# An antibody Fv against a Microbacterium cupin protein

The target was the (S)-ureidoglycine aminohydrolase cupin domain-containing protein from Microbacterium, or possibly one domain of it: MTRLEPFQPLDVAAVDVAGISVPDDLRLEGEPSTGFIDVAVVGDTTVGIWEMTAGSMRDIEADEVFVVVSGEATVELIGEDGQVTRTIELRAGSLCRLETGMLTRWHVPVALRKVYILRDIEPEP

The starting binder was an antibody Fv: VH: QVQLQESGPGLVKPSQTLSLTCSFSGFSLNEFKGSVGWIRQPSGKGLEWLAHIRRTGRKYYNPSLKSRLTISKDTSKNQVSLKITSVTAADTAVYFCARLSGGAAALDSWGQGTLVTVSS VL: DIQMTQSTSSLSASVGDRVTITCRASQSIKLNLNWYQQKPGKAVKLLIYWADILKSGVPSRFSGSGSGTDYTLTISSLQQEDFATYFCQQQNFKTGTFGQGTKLEIK

Here is the predicted structure of the unmutated complex.
Amino acid sequence: MTRLEPFQPLDVAAVDVAGISVPDDLRLEGEPSTGFIDVAVVGDTTVGIWEMTAGSMRDIEADEVFVVVSGEATVELIGEDGQVTRTIELRAGSLCRLETGMLTRWHVPVALRKVYILRDIEPEP
Amino acid sequence: QVQLQESGPGLVKPSQTLSLTCSFSGFSLNEFKGSVGWIRQPSGKGLEWLAHIRRTGRKYYNPSLKSRLTISKDTSKNQVSLKITSVTAADTAVYFCARLSGGAAALDSWGQGTLVTVSS
Amino acid sequence: DIQMTQSTSSLSASVGDRVTITCRASQSIKLNLNWYQQKPGKAVKLLIYWADILKSGVPSRFSGSGSGTDYTLTISSLQQEDFATYFCQQQNFKTGTFGQGTKLEIK
């Protein structure tokens, strides 16, 4: 299990992230796969690495901040009645905030890898 | 290939604690965008959502039942468990385990269910 | 809390009929409406999610439509195996609420 240990830098580009094919019903174009691995817990957040290979898919977002390490994406925000309300372009160095429940479409022409910081919004009992 | 299997006591006396275990295969909760949870169906009635848990340990409960429910996971065993305290005849139902896909916001795989009867 | 209402508790139809089952939300929802099929002795099966996305492996005679508060499940040509109870559901990241179910009986 890959972990981000204190005072030991991790090469994000070198981490193996096993992908799973996007299910046909969530797939829009191509044959994308996605995968992720959690590498650390810092306070009430989980830090991890996410990858999507070339293709397009639908998704529902979580409460997170991410930075793109490599690759490119166009991401569409889907509003009521299924219409695109906003579009963003991502590339290496893009820093982005997502909120829980955003409906999105991801279009990835070149496989994208990002580091995410996922907030745990309620403590466990 | 994804499979979920409920295990429960069959019969529970009133006021006792009902304990259920879901064993699943074909995926790992740590590698799945989503959660595993519980739904019940009293005989001849509709479906009632109870609780679900994510890989992070984040838990969600049906608000009307939350004081009596405890959900937990054992990721190394691919198991999710539910306890319901202080049971009454109203808790007699078929109990289903299912996984909630985060990308679909839908219960995309269900177990076959296990009947639990609360009776003296 | 959102309530989901299926006003028709049972419906009879013949093989080959076009059947529509309706579901109403107590307030507008953002396309996170699901449909499930339950047959006696079998696991519950997801048919439709995001109001109109057909789950892989579900026959194309099933379709979903709607927005806001009003949603429908349509079976374009009813088959013998479609005898079942159908539930709509609103699901968000915290909670889920099911309709009461509509039992489809084959004449």

The site mixed acidic side chains, including target Asp25, Asp38, Asp59 and Glu80, with nonpolar ones, including target Phe36, Ile60 and Leu103. Binder residues are labelled heavy or light and numbered sequentially along each chain. All structures and binding outcomes described here were computed rather than measured.

## Heavy-chain charges and the light CDR2 region

In the first variant, heavy arginine 55 to serine and light isoleucine 53 to valine gave weaker predicted binding than the start. Heavy Arg55 had rested against target Phe36 and formed a salt bridge with target Asp38, whereas serine made no lasting contact. Light Val53 still met target Arg58. The lost arginine contacts were the likelier cause, though the swaps were not separated.

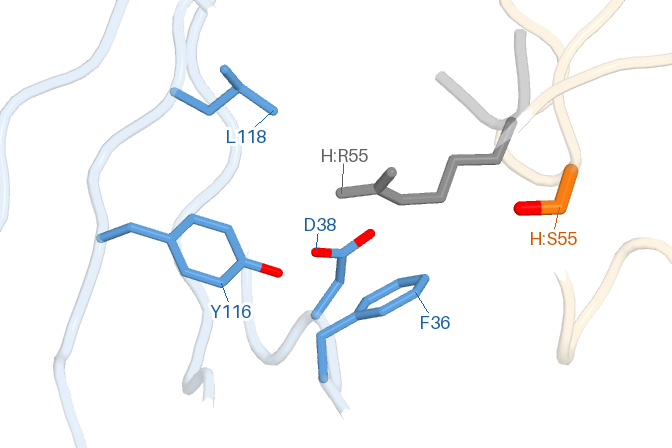
Heavy arginine 55 (gray) to serine (orange), with target Phe36, Asp38, Tyr116 and Leu118 in blue. In every panel, a dashed line is a polar contact in that particular model; the text counts only contacts that most of the models share.

Heavy lysine 33 to asparagine, with light tyrosine 49 to histidine, made predicted binding stronger, and this became the best design so far. Heavy Asn33 gave up a salt bridge to target Asp59 and a hydrogen bond to the target Ile60 backbone. Light His49, a framework residue, kept a hydrogen bond to target Asp25 but lost tyrosine's bond to that residue's backbone and its packing against target Asp25 and Leu26. These losses did not explain the gain.

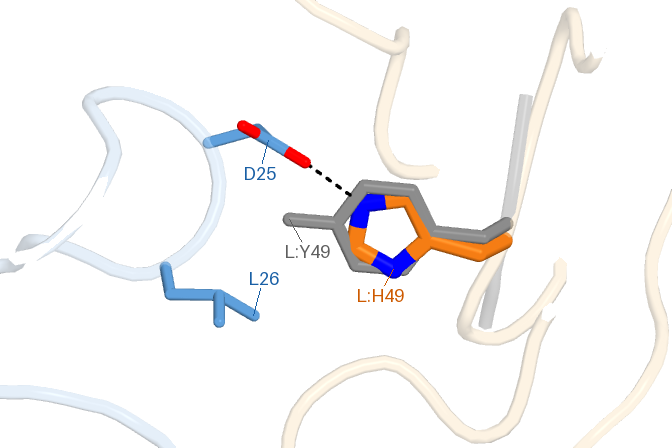
Light tyrosine 49 to histidine, beside target Asp25 and Leu26.

Predicted binding was weaker with light serine 28 to aspartate and light serine 56 to aspartate. The serines had hydrogen-bonded to target Glu80 and Asp25, respectively. Light Asp28 now placed a negative charge beside target Glu80, and light Asp56 placed one beside target Asp24 and Asp25. Repulsion probably outweighed the packing and backbone hydrogen bonds that light Asp56 made.

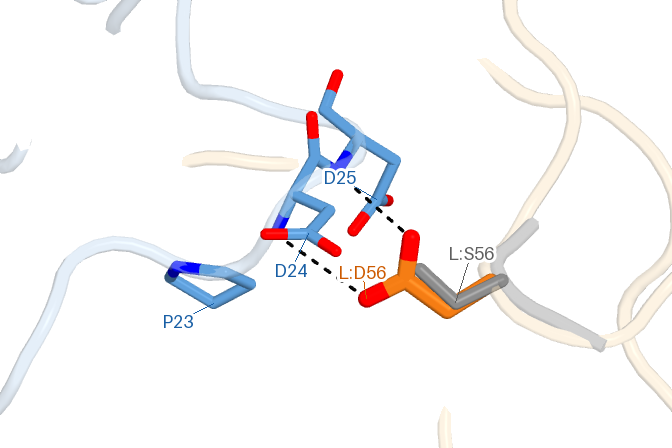
Light serine 56 to aspartate, with target Pro23, Asp24 and Asp25.

Combining heavy glycine 57 to glutamate with light isoleucine 53 to aspartate made predicted binding far weaker. Heavy position 57 held no steady contact in either form. Light Ile53 had lain against target Asp25 and Arg58; aspartate formed a salt bridge with the arginine, while light His49 lost its bond to target Asp25. One new ion pair may have been poor compensation for adding acid near an acidic surface, although replacing a flexible glycine could also have mattered.

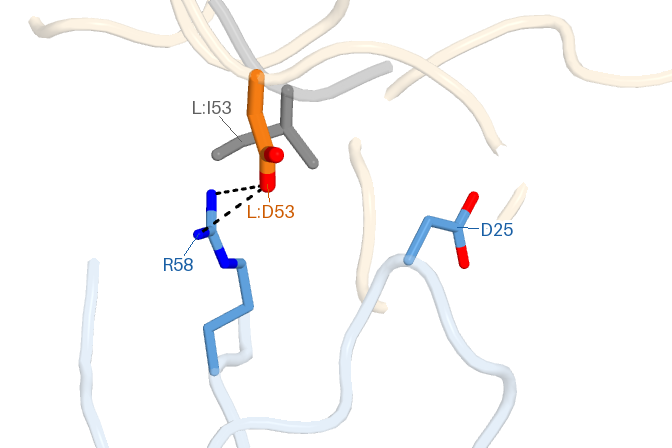
Light isoleucine 53 to aspartate, with target Asp25 and Arg58.

## Heavy CDR2 and the light framework

Heavy glutamate 31 to tyrosine and heavy threonine 56 to arginine left predicted binding about the same and were not kept. Heavy position 31 only grazed target Ile20 and Phe36 either way. Heavy Arg56 exchanged threonine's hydrogen bond to target Asp120 for a salt bridge to target Asp38 and broader packing. Meanwhile, heavy Arg55 lost its packing against target Asp38 and its hydrogen bond to target Tyr116, so gains and losses may have cancelled.

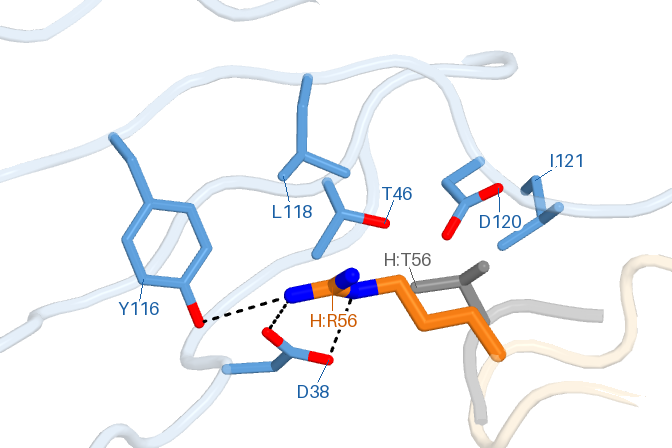
Heavy threonine 56 to arginine, among target Asp38, Thr46, Leu118, Asp120 and Ile121.

On its own, the reverse swap of light histidine 49 to tyrosine weakened predicted binding. Tyrosine recovered its packing against target Asp25 and Leu26 and its backbone hydrogen bond, while heavy Arg55 lost its bond to target Tyr116. This variant isolated a preference for histidine, despite tyrosine's richer local contacts.

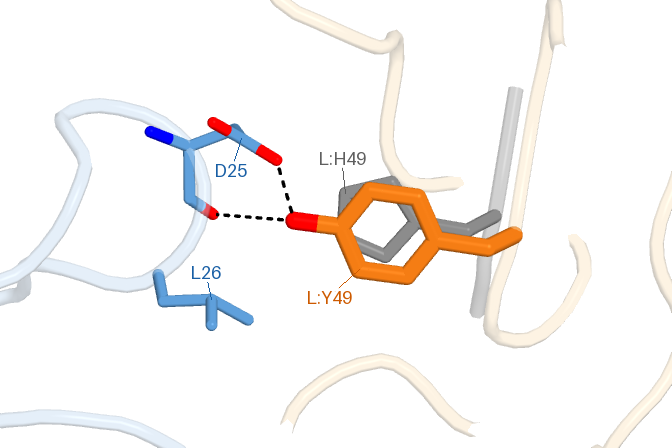
Light histidine 49 to tyrosine, beside target Asp25 and Leu26.

A variant with heavy threonine 56 to lysine and heavy glycine 102 to isoleucine had weaker predicted binding. Lysine paired with target Asp38 but abandoned threonine's contacts with target Thr46 and Asp120, and heavy Ile102 merely brushed target Ile60. Heavy Arg55 again lost packing against target Asp38 and its bond to target Tyr116, and heavy Arg58 stopped packing against target Asp120. As with arginine, a cation at heavy position 56 seemed to compete with its neighbour.

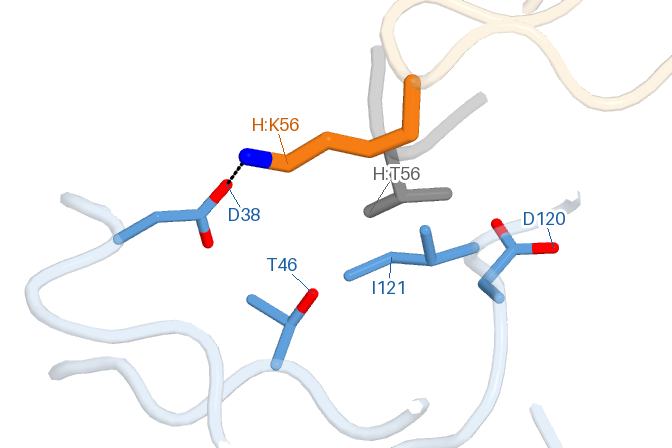
Heavy threonine 56 to lysine, with target Asp38, Thr46, Asp120 and Ile121.

## Light CDR1 beside target Glu80

With light lysine 30 to tyrosine and light histidine 49 to tyrosine, predicted binding was far weaker. Light Tyr30 lay against target Glu80, as lysine had, and light Tyr49 regained its earlier contacts. Packing was lost between heavy Arg55 and target Asp38, and between light Ile53 and target Asp25. The drop exceeded that for light Tyr49 alone, suggesting that replacing the lysine carried its own cost.

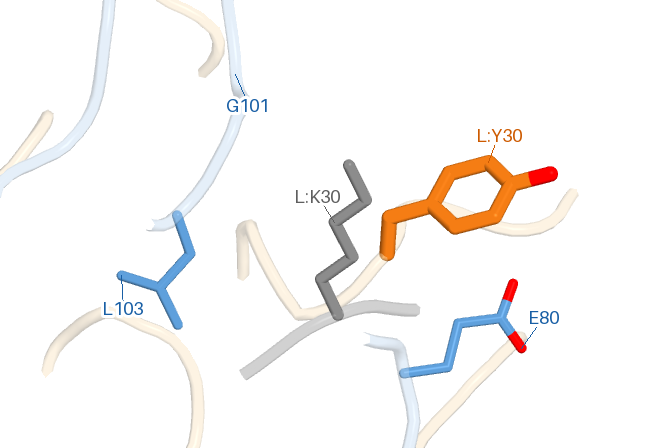
Light lysine 30 to tyrosine, with target Glu80, Gly101 and Leu103.

The single swap of light lysine 30 to leucine gave weaker predicted binding. Leucine stayed against target Glu80 and also reached target Leu103, while light Ser56 lost its hydrogen bond to target Asp25. Although lysine had formed no salt bridge, its positive charge near the glutamate may have been worth more than the added nonpolar contact.

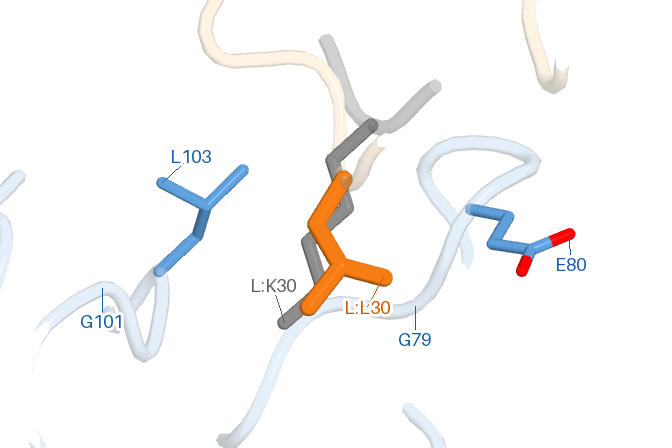
Light lysine 30 to leucine, near target Gly79, Glu80, Gly101 and Leu103.

Light lysine 30 to glutamine, together with light tryptophan 50 to aspartate, made predicted binding far weaker. Lysine had touched target Glu80, and tryptophan had covered target Arg58, Ile60 and Leu103. The variant could not be placed reliably on the target, so its contacts were unknown. Removing a positive charge while putting a carboxylate against a largely nonpolar patch was a plausible cause.

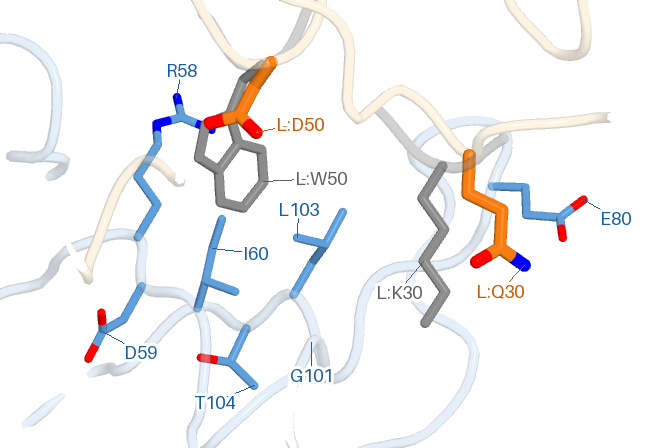
Light tryptophan 50 to aspartate and lysine 30 to glutamine, laid onto the earlier design's pose, with target Arg58, Ile60, Glu80 and Leu103.

## The patch around target Asp59, Ile60 and Leu103

Heavy glycine 103 to asparagine strengthened predicted binding and was carried forward. This CDR3 glycine had only skimmed target Leu26, Asp59 and Ile60, whereas asparagine hydrogen-bonded to target Asp59. An amide can donate a hydrogen bond to a carboxylate, and this new contact apparently outweighed the loss of the bond between heavy Arg55 and target Tyr116.

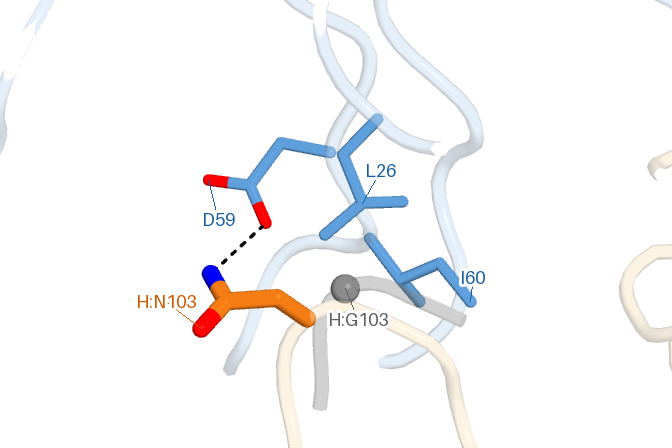
Heavy glycine 103 to asparagine, with target Leu26, Asp59 and Ile60.

Predicted binding was essentially unchanged by heavy asparagine 103 to glycine with light asparagine 32 to leucine, and the best design so far stayed as it was. The hydrogen bond to target Asp59 disappeared, while light position 32, previously without a steady contact, came within light reach of target Ile60 and Leu103. Since glycine alone had been less favorable, the leucine probably made up the difference.

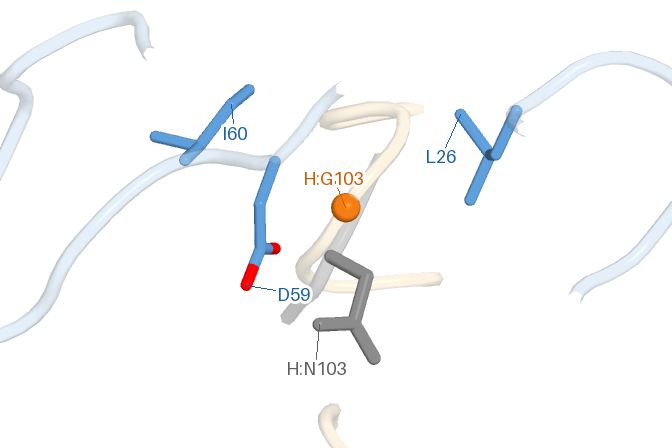
Heavy asparagine 103 to glycine, with target Leu26, Asp59 and Ile60.

Pairing light asparagine 32 to isoleucine with light tryptophan 50 to threonine gave stronger predicted binding, and both swaps were kept. Light Ile32 settled against target Ile60 and Leu103, while light Thr50 retained only the Leu103 contact of the bulkier tryptophan. Heavy Asn103 gained packing against target Leu26 and a backbone-to-backbone hydrogen bond with target Ile60. Isoleucine may have taken over the nonpolar patch as threonine made room for heavy CDR3, but neither swap was tested alone.

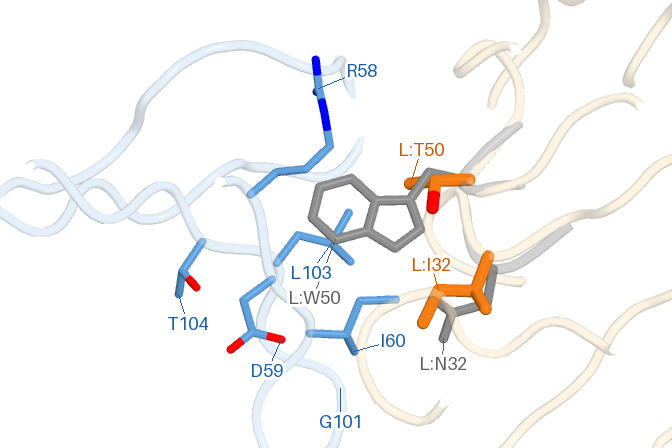
Light tryptophan 50 to threonine and asparagine 32 to isoleucine, with target Arg58, Asp59, Ile60 and Leu103.

## The flanking heavy loops and light CDR2

Heavy arginine 58 to lysine and light serine 56 to threonine made no clear difference to predicted binding and were not retained. Lysine preserved the packing against target Asp120 and Ile121 but lost a hydrogen bond to the Asp120 backbone. Threonine kept serine's bonds to target Asp25 and added contact with target Asp24. Both swaps conserved the chemistry, a positive charge in one case and a hydroxyl in the other.

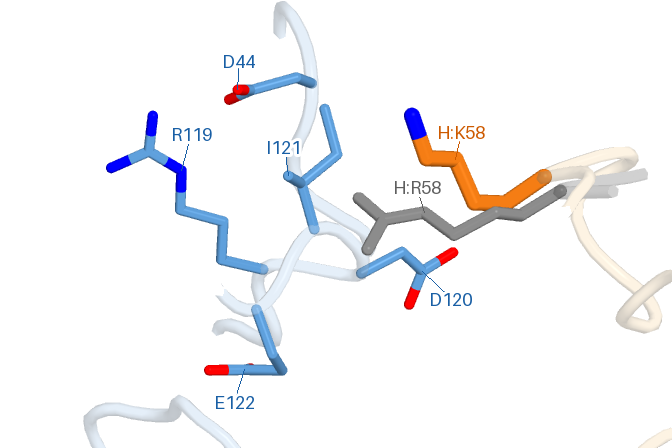
Heavy arginine 58 to lysine, near target Asp44, Asp120, Ile121 and Glu122.

After heavy glutamate 31 to aspartate, predicted binding stayed about level, and glutamate remained. Both acids made only glancing contact with target Ile20 and Phe36, as tyrosine had earlier, suggesting that this position contributed little.

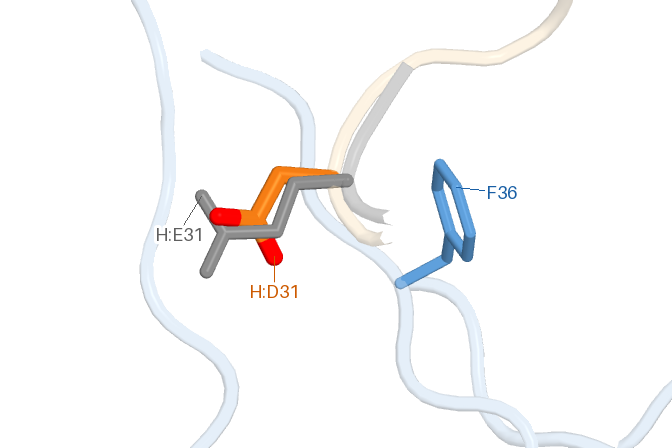
Heavy glutamate 31 to aspartate, with target Phe36.

Light threonine 50 to phenylalanine with light serine 56 to lysine yielded weaker predicted binding. The ring lay against target Arg58 and Ile60 instead of Leu103, and lysine traded the hydrogen bonds to target Asp25 for a salt bridge with target Asp24. Target Ile60 lost both its backbone bond to heavy Asn103 and its packing with light Ile32. This fitted the idea that a ring at light position 50 crowded the patch, though the lysine could have shared the blame.

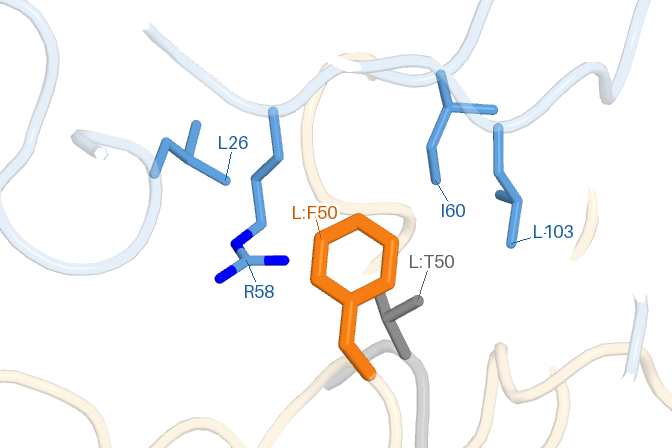
Light threonine 50 to phenylalanine, with target Leu26, Arg58, Ile60 and Leu103.

## The interface as a whole

The best design overall differed from the start by heavy Asn33 and Asn103 and light Ile32, His49 and Thr50. Its predicted binding was far stronger, and its interface was modelled with confidence.

Its sequence was: VH: QVQLQESGPGLVKPSQTLSLTCSFSGFSLNEFNGSVGWIRQPSGKGLEWLAHIRRTGRKYYNPSLKSRLTISKDTSKNQVSLKITSVTAADTAVYFCARLSGNAAALDSWGQGTLVTVSS VL: DIQMTQSTSSLSASVGDRVTITCRASQSIKLILNWYQQKPGKAVKLLIHTADILKSGVPSRFSGSGSGTDYTLTISSLQQEDFATYFCQQQNFKTGTFGQGTKLEIK

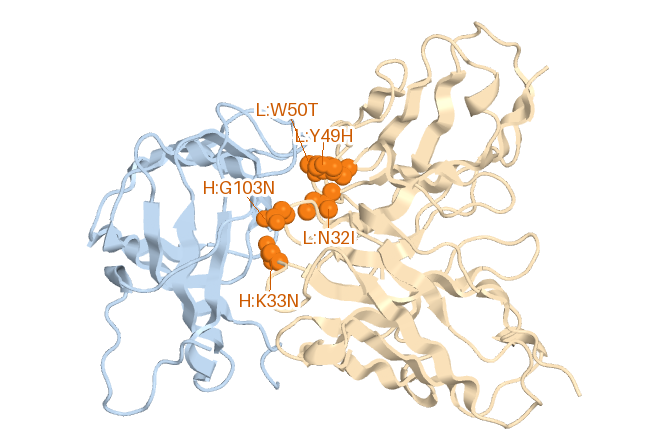
The final complex, with the target in pale blue, the binder in pale orange and side chains that differ from the start as orange spheres.

The predictions favored compact packing around target Ile60 and Leu103, supplied by nonpolar light Ile32 paired with small light Thr50, and an amide at heavy position 103 to meet target Asp59. Target Asp25 was served by light His49, Ile53, Lys55 and a hydroxyl at light position 56. Favored designs also kept positive side chains beside the other acids: heavy Arg55 at target Asp38, light Lys30 at target Glu80, and heavy Arg54 and Arg58, joined by neutral heavy Thr56, at target Asp120.

The predictions disfavored tyrosine at light position 49 and loss of light Lys30. On the evidence of paired swaps, they also disfavored removing heavy Arg55, a bulky ring at light position 50, and new aspartates facing this acidic site.